Designing an antibody Fv against a Sphingomonadaceae DUF2285 protein

The starting design is an antibody Fv, a heavy and a light variable domain, set against a DUF2285 domain-containing protein from Sphingomonadaceae. All structures and outcomes here are computed by a model, and none is measured.

Target sequence: MRIKMSEVMDVAPGVGTSVTDYDRRHLALYAALLDADAAQTCWREAAATLMHLDPSNEKAEVCWKSHLERARWIVGDGLADAVAMFGSGSASSA

Starting design: VH: EVQLQQSGPELVKPGASVKMSCKASGYTSKSKIIHWVKQKPGQGLEWIGFIYIDTEVTKYNEKFKGKATLTSDKSSSTAYMELSSLTSKDSAVYYCARFRAGSSTQSYWGQGTTLTVSS VL: DVLMTQTPLSLPVSLGDQASISCRSSQSLVNSNGNNHLEWYLQKPGQSPKLLIYKASNLASGVPDRFSGSGSGTDFTLKISRVEAEDLGVYYCFQANENTVTFGGGTKLEIK

Computed backbone of the complex, before any changes:
Amino acid sequence: MRIKMSEVMDVAPGVGTSVTDYDRRHLALYAALLDADAAQTCWREAAATLMHLDPSNEKAEVCWKSHLERARWIVGDGLADAVAMFGSGSASSA
Amino acid sequence: EVQLQQSGPELVKPGASVKMSCKASGYTSKSKIIHWVKQKPGQGLEWIGFIYIDTEVTKYNEKFKGKATLTSDKSSSTAYMELSSLTSKDSAVYYCARFRAGSSTQSYWGQGTTLTVSS
Amino acid sequence: DVLMTQTPLSLPVSLGDQASISCRSSQSLVNSNGNNHLEWYLQKPGQSPKLLIYKASNLASGVPDRFSGSGSGTDFTLKISRVEAEDLGVYYCFQANENTVTFGGGTKLEIK
């Protein structure tokens, strides 16, 4: 599945208490990162194919890791807020 | 239930560093986020930053960049905060916390670690 | 950054009085679905802060219904209908956005 990429920040924004507009714009990426993690895809492959990062760049692992952690928060503690903010949860591919 | 147990009080001299701990238990989620909060005596609460214990992803309040360093140990489920170049302005109680999120109706706080910086 | 301003700084009361505490934010705390992401905490003497109210008006677990929260956007109010001794302490409003967490400066509820 080809993921539509809006601007991806070096570190995923959000302080872990509520969902943000950045999260809304990146739900497809979050879903893809969670799927790749469940399939045990190595982070270098996930970063390159899903986030279009150069895995040899020292910032790529941080970027991937922070977005994966944000995705995990969204489908865990943040799920009720994500559903409420989007009205359907359709962007989470769940 | 989430429980946060902090290390004991610290008395240190100006210019030194100190490292305090926050042991987390009772998490049911893979997302083990820990926030740190400063409270000077008789004053309000000030957010320092957060860490995810399992991955060490961090974010800092800009005010505390260079002062505070957050690390963790996944195997012991423990978050650490190191404060460097201590002055009397660093004397405070430091809390670790997990804030409310989603459908949760609670937040969880450690008991606080008192730091006294004295010559 | 979001500034959170509480008034009053100190609120002396007699037991059984009504109490009202104000919090004003420098930015709207309403998200795109209309929820106000404002919380209230109570810190009793010698204790860690405890959550009282979330999303401006919802009572946290175990909080008595003499507490209520109201407001929207930038202006929020915490009310206690009849103050009891266990309500004494410092009240803080709280916000978290995508970048920062901010507490209000606090309001000390104390006996006259």

Numbering runs sequentially along each chain, without an antibody numbering scheme. Binder residues are marked heavy or light, and unmarked residues belong to the target.

The Fv sits across a target loop and the helices beside it. In the loop, V15 lies among heavy H35, W47 and F50 and light V101, while T17 meets heavy F99 and A101 and light A96. Heavy CDR-H2 lies along the helix bearing K65, S66 and E69. Heavy R98 forms a salt bridge with D77, light K55 forms another with D81, and light CDR-L1 reaches R24, A84 and M85. Each variant is made from the template, meaning the leading design at that point, and is compared with it.

1. The variant combines heavy S31→Q in CDR-H1 with heavy G102→S in CDR-H3. The old serine rests against W73, and the glycine uses its backbone to hydrogen-bond with D77 and D81. The variant ranks worse, so the template stays. The model cannot place it with confidence, which leaves no new contacts to read. Glutamine may be too long for the space beside W73, but the two effects cannot be separated.

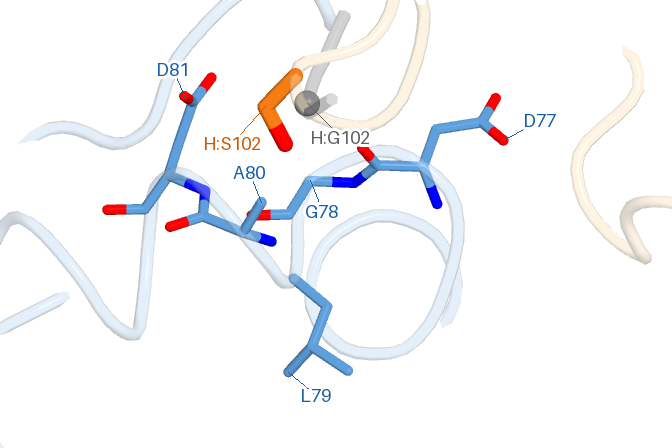
Heavy G102→S near target D77 through D81, with the variant laid onto the template's pose; in all close-ups the old side chain is gray, the new one orange and the target blue. Only one of the repeated predictions is pictured each time, with dashes for its possible hydrogen bonds; the text follows the consensus of the predictions, so the two can differ.

2. Heavy S29→Y is paired with heavy T55→Q. The serine only grazes D77, whereas the threonine, in CDR-H2, lies against K65 and E69 and hydrogen-bonds to E69. This pair comes out far behind in the prediction and is dropped. Its pose is uncertain. Glutamine can also donate a hydrogen bond, but its longer reach may suit the helix less well than compact threonine. The tyrosine could also be responsible.

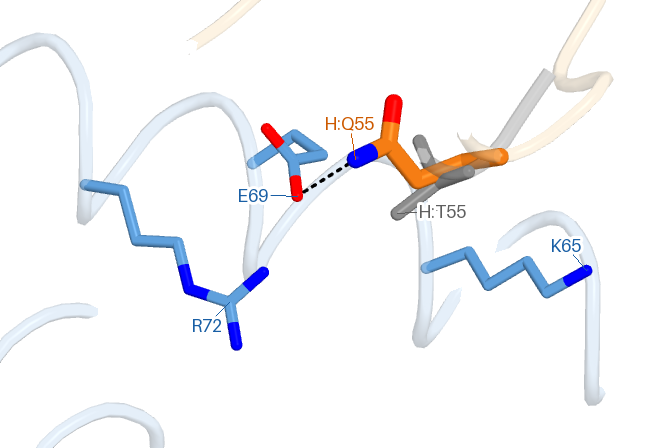
Heavy T55→Q with target K65, E69 and R72.

3. Heavy F99→V changes the CDR-H3 ring that touches T17, and light N99→D adds a charge to a CDR-L3 residue that brushes V15. By the model, the variant is far less likely to bind, and it is set aside. No reliable pose emerges. Valine may be too short to reach T17, and a carboxylate is probably an awkward neighbor for nonpolar V15.

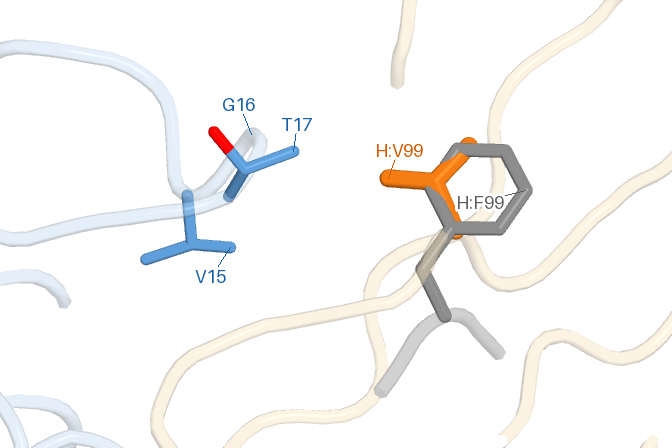
Heavy F99→V with target V15, G16 and T17.

4. Heavy I33→P alters a CDR-H1 residue in only faint contact with V15 and G16. The mutation is computed to be strongly unfavorable and is not kept. The model no longer settles on a binding arrangement, and the loss of such slight contacts hardly explains that. Proline lacks a backbone NH and restricts the chain, so it may distort the support for nearby heavy H35, which hydrogen-bonds to the V15 backbone.

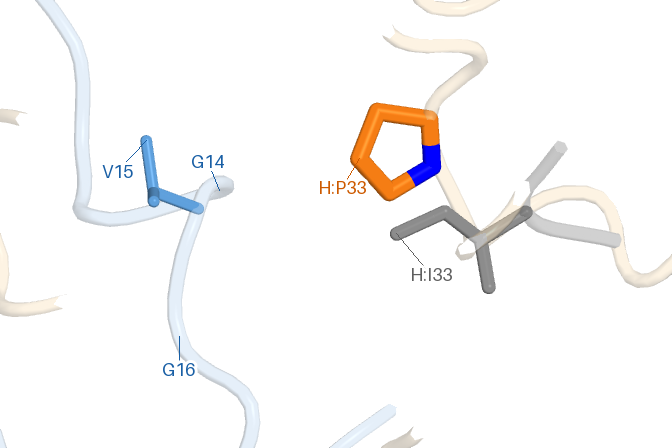
Heavy I33→P with target G14, V15 and G16.

5. Heavy S31→V, beside W73, comes with light E98→T. The glutamate, in CDR-L3, lies against P13 and T20 and makes a backbone-to-backbone hydrogen bond with G14. The variant ranks far worse, leaving the template unchanged. Its placement is unresolved. Both replacements branch close to the backbone, so valine may crowd W73, and threonine may disturb the pairing with G14.

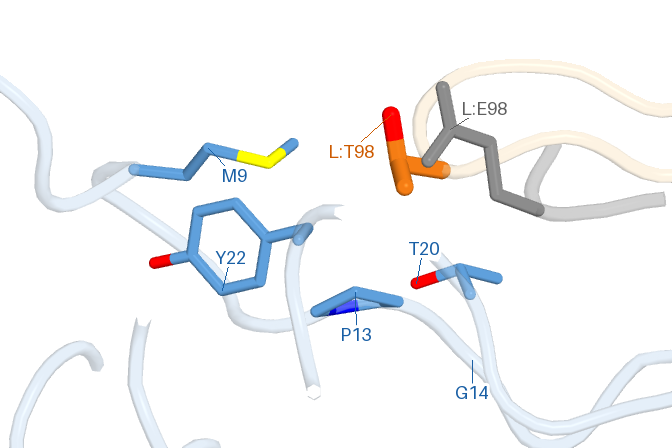
Light E98→T with target M9, P13, G14, T20 and Y22.

6. Light N33→I replaces a CDR-L1 asparagine that hydrogen-bonds to the A84 backbone and touches A84 and M85. The variant comes out ahead in the prediction and becomes the template. Isoleucine gives up the hydrogen bond and rests against A84. Alanine and methionine present a nonpolar patch, and covering it with hydrocarbon is probably worth more than an exposed hydrogen bond that water can also supply.

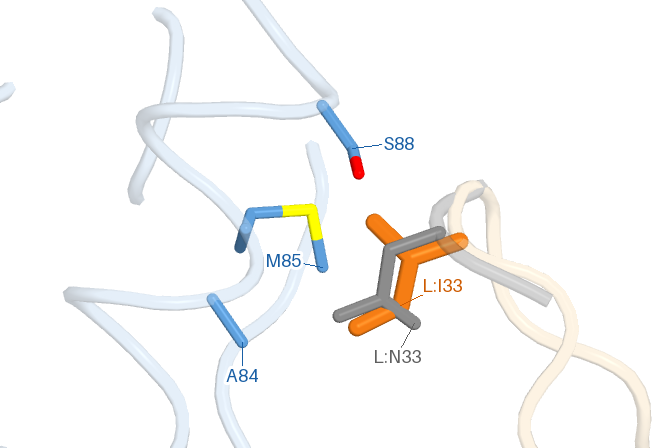
Light N33→I with target A84, M85 and S88.

7. Two CDR-H2 aromatics change together: heavy F50→R, which touches V15, and heavy Y52→S, which touches E69. The combination is computed to be unfavorable and is discarded. The pose shifts, with the arginine meeting G14 and hydrogen-bonding to the A12 backbone, and the serine hydrogen-bonding to E69. Light E98 gains contact with M9 and P13. However, heavy H35 loses its bond to V15, and heavy T55 loses both its bond and its packing with E69. The new polar contacts apparently fail to repay the loss of the original fit.

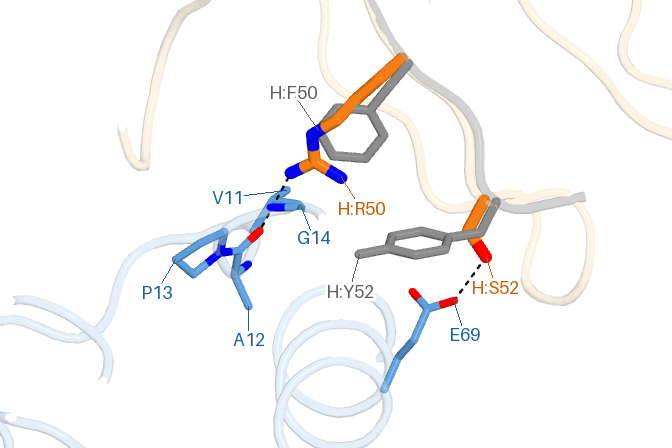
Heavy F50→R and Y52→S with target V11 through G14 and E69, the old binder laid onto the new pose.

8. Heavy I33→P, at the edge of V15 and G16, is now joined by heavy A101→G, which removes a CDR-H3 methyl group touching T17 and W73. The variant falls far behind in the prediction and is not carried forward. The model gives it no dependable pose. Proline alone was already very costly in variant 4, so this says little about the glycine.

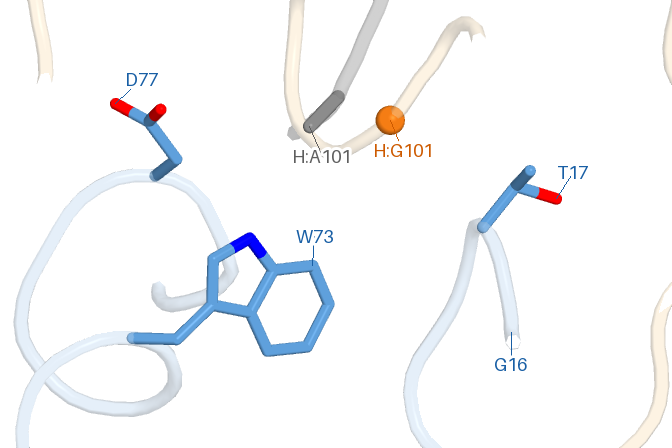
Heavy A101→G with target G16, T17, W73 and D77.

9. The mutations are heavy V57→D and light E98→Y. In the current template, the valine lies against K65, S66 and E69, while the glutamate pairs with the G14 backbone and touches T20. The model rates the variant much less likely to bind, so the template holds. Where it would sit is unclear. Aspartate might pair with K65, but it also brings negative charge near E69 and removes a nonpolar surface. Tyrosine may fit poorly against the target loop.

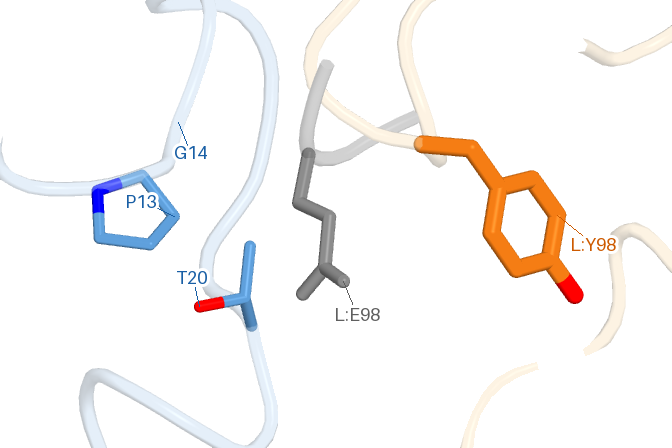
Light E98→Y with target P13, G14 and T20, the variant laid onto the template's pose.

10. Heavy Y52→F removes the hydroxyl from the ring beside E69, and heavy F99→L replaces the ring against T17. Conservative as both are, the variant ranks far worse and is dropped. The new phenylalanine still touches E69, but the leucine makes no lasting contact with the target. Heavy S29 also loses a hydrogen bond that it makes to D77 in the template. Together with variant 3, this suggests that T17 needs the reach of an aromatic ring, though the missing hydroxyl may matter too.

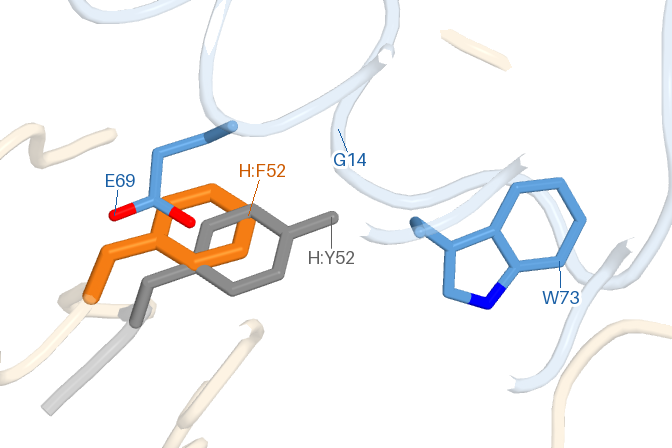
Heavy Y52→F with target G14, E69 and W73.

11. Heavy F50→G removes a side chain that lies against V15. The prediction puts this variant behind, and the template is retained. Glycine has no consistent target contact, and heavy T55 comes away from K65. Heavy K59 gains hydrogen bonds to the A12 and G14 backbone, and light E98 gains contact with P13. These do not seem to compensate for the gap left beside V15, which probably needs nonpolar cover from this position.

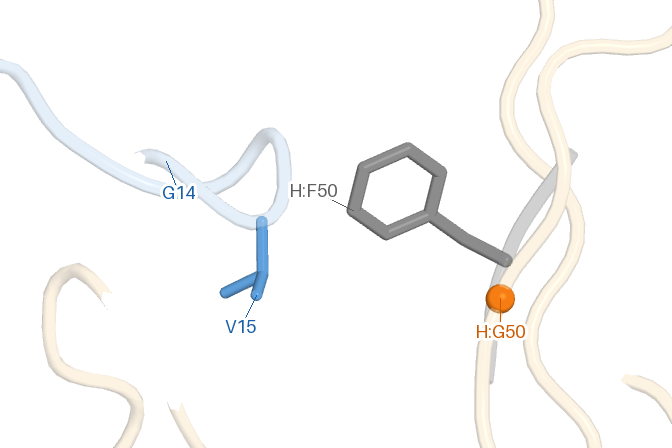
Heavy F50→G with target G14 and V15.

12. Heavy S29→H replaces the serine bonded to D77, and light A96→G removes a CDR-L3 methyl group touching T17. The pair is computed to be favorable, and both mutations enter the template. Histidine lies against G76 and D77, while the glycine backbone hydrogen-bonds to T17. Light F94 now reaches T17, light E98 reaches P13, and heavy S31 reaches R72. Removing the methyl may let the target loop settle closer, and histidine offers more surface than serine. Neither mutation is tested alone, so the gain belongs to the pair.

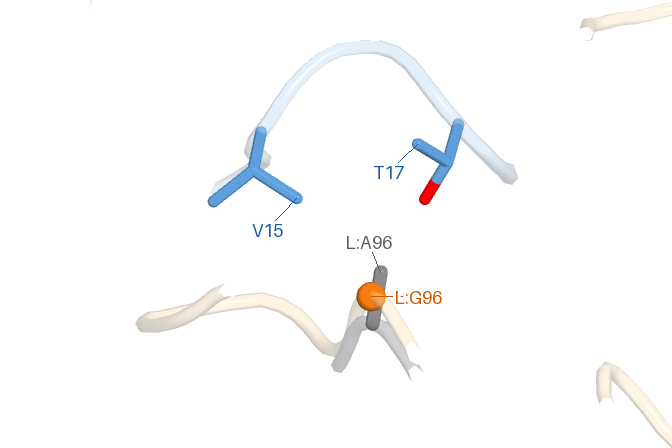
Light A96→G with target V15 and T17.

13. Heavy G102→Y is combined with light V101→M. The glycine backbone hydrogen-bonds to D81, and the valine, in CDR-L3, helps enclose V15. This variant ranks far worse and is set aside. The model finds no convincing placement. A tyrosine ring may be too large where CDR-H3 approaches the helix, and methionine may overfill the space around V15.

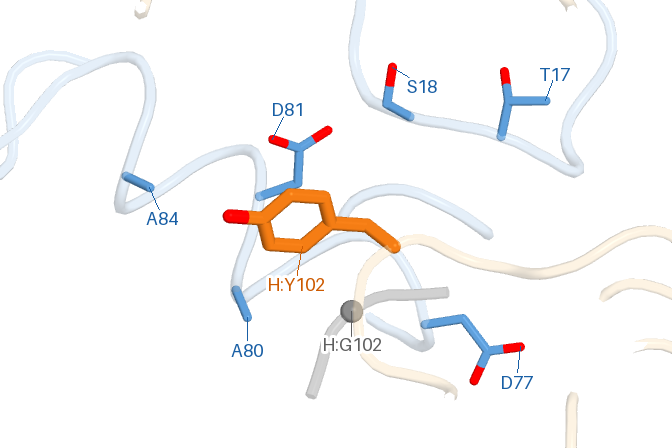
Heavy G102→Y with target T17, S18, D77, A80, D81 and A84.

14. Heavy S31→V returns, its serine now touching both R72 and W73, alongside light V101→N next to V15. Binding is predicted to be far less likely, and neither mutation is kept. The pose is again in doubt. Asparagine puts a polar amide against a nonpolar side chain, a plausible cost. Every variant that replaces heavy S31 has also lost ground, although always with a second mutation present.

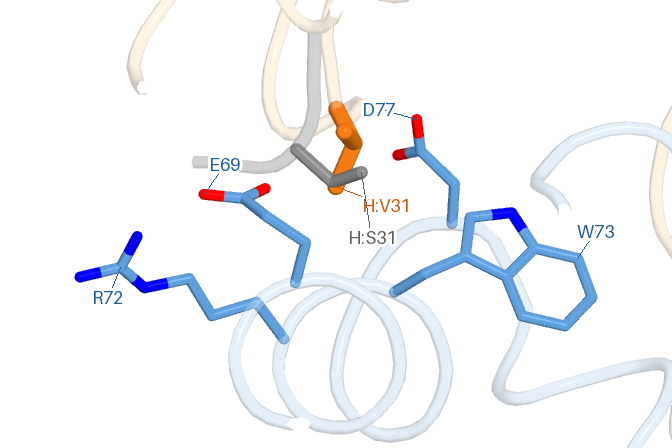
Heavy S31→V with target E69, R72, W73 and D77.

15. Light V30→S changes a CDR-L1 residue that has no regular contact with the target. It ranks worse, so the valine stays. Serine makes no stable contact either, and the contacts do not explain the result. Valine may help shape the loop that presents light S32 and I33.

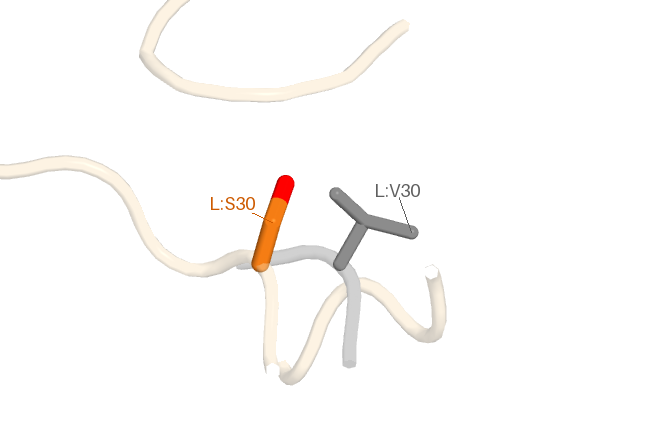
Light V30→S, with no target residue close enough to be drawn.

16. Heavy F50→L, against V15, is paired with heavy G102→S, where the backbone bonds to D81. By the model, this variant is more likely to bind, and it becomes the template. Leucine keeps the contact with V15. Serine pairs backbone-to-backbone with D77, hydrogen-bonds to the backbone of D77, G78, A80 and D81, and lies against A80 and D81. Heavy K30 gains contact with R72, heavy T55 bonds to K65 through its backbone, and heavy K59 bonds to the A12 backbone. Meanwhile, heavy V57 leaves E69 and heavy A101 leaves T17.

The first turn of a helix has unpaired backbone groups, and a small hydroxyl side chain plausibly satisfies them. Still, the same serine appeared in variant 1, which ranked worse with a different partner mutation and template, so it cannot take sole credit.

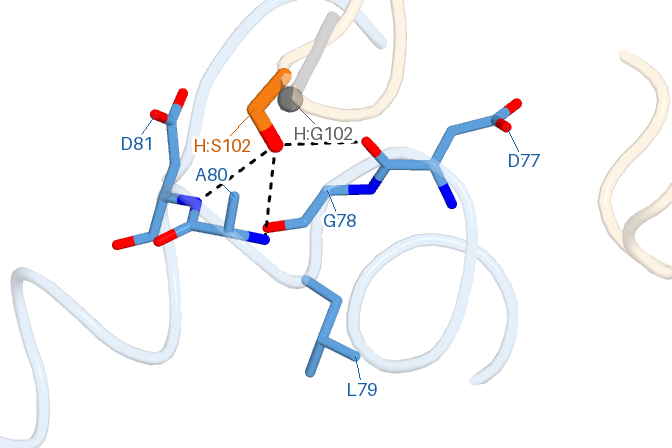
Heavy G102→S with target D77, G78, L79, A80 and D81.

17. Heavy Y52→F, beside E69, comes with light S32→Y, which replaces the CDR-L1 serine hydrogen-bonded to R24. The variant comes out far behind in the prediction, and the template stands. It has no trustworthy pose. Tyrosine may be too bulky to reproduce the serine's bond. Heavy Y52→F also featured in variant 10, so the lost hydroxyl remains a suspect.

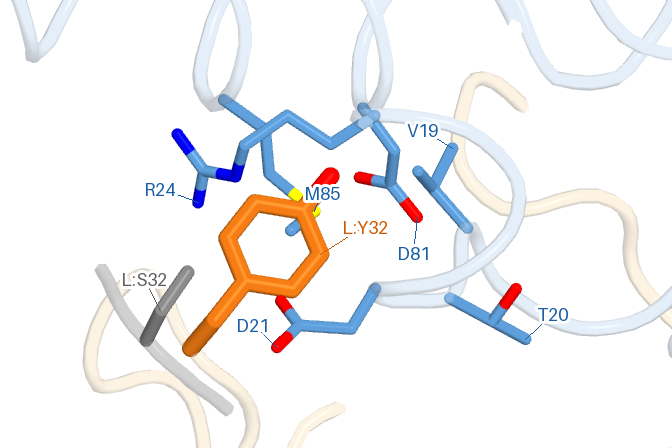
Light S32→Y with target V19, T20, D21, R24, D81 and M85, the variant laid onto the template's pose.

The best design overall is variant 16, which carries heavy S29→H, F50→L and G102→S and light N33→I and A96→G. It ranks far better than the start, and the model is confident in its interface.

Final design: VH: EVQLQQSGPELVKPGASVKMSCKASGYTHKSKIIHWVKQKPGQGLEWIGLIYIDTEVTKYNEKFKGKATLTSDKSSSTAYMELSSLTSKDSAVYYCARFRASSSTQSYWGQGTTLTVSS VL: DVLMTQTPLSLPVSLGDQASISCRSSQSLVNSIGNNHLEWYLQKPGQSPKLLIYKASNLASGVPDRFSGSGSGTDFTLKISRVEAEDLGVYYCFQGNENTVTFGGGTKLEIK

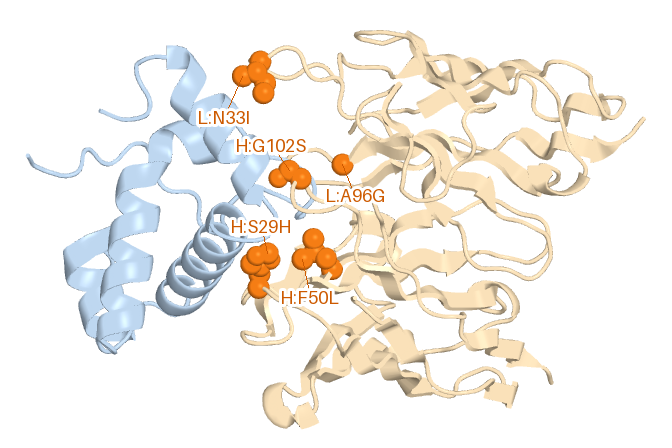
The whole final complex, with the target pale blue, the binder pale orange and the side chains that differ from the start as orange spheres.

The predictions favor a close, largely nonpolar fit around the target loop. V15 is served by a hydrophobic side chain at heavy 50, leucine in the best design, together with light V101 and the hydrogen bond from heavy H35. T17 is met by the rings of heavy F99 and light F94 and by the backbone of light G96. Heavy K59 and light E98 bond to the loop's backbone.

Along the K65 to W73 helix, the favored design keeps heavy Y52, compact heavy T55 and V57, and small heavy S31, with heavy H29 just beyond at G76. From D77 to D81, it uses small polar heavy S102 and S103, supported by salt bridges from heavy R98 and light K55. Nonpolar light I33 covers A84 and M85, and light S32 bonds to R24.

The clearest things to avoid, each tested alone, are proline at heavy 33, glycine at heavy 50 and serine at light 30. Paired mutations also argue, less firmly, against polar or charged side chains beside V15, aliphatic replacements for heavy F99, phenylalanine at heavy 52, larger residues at heavy 31, replacing light E98, and bulky rings at heavy 102 or light 32.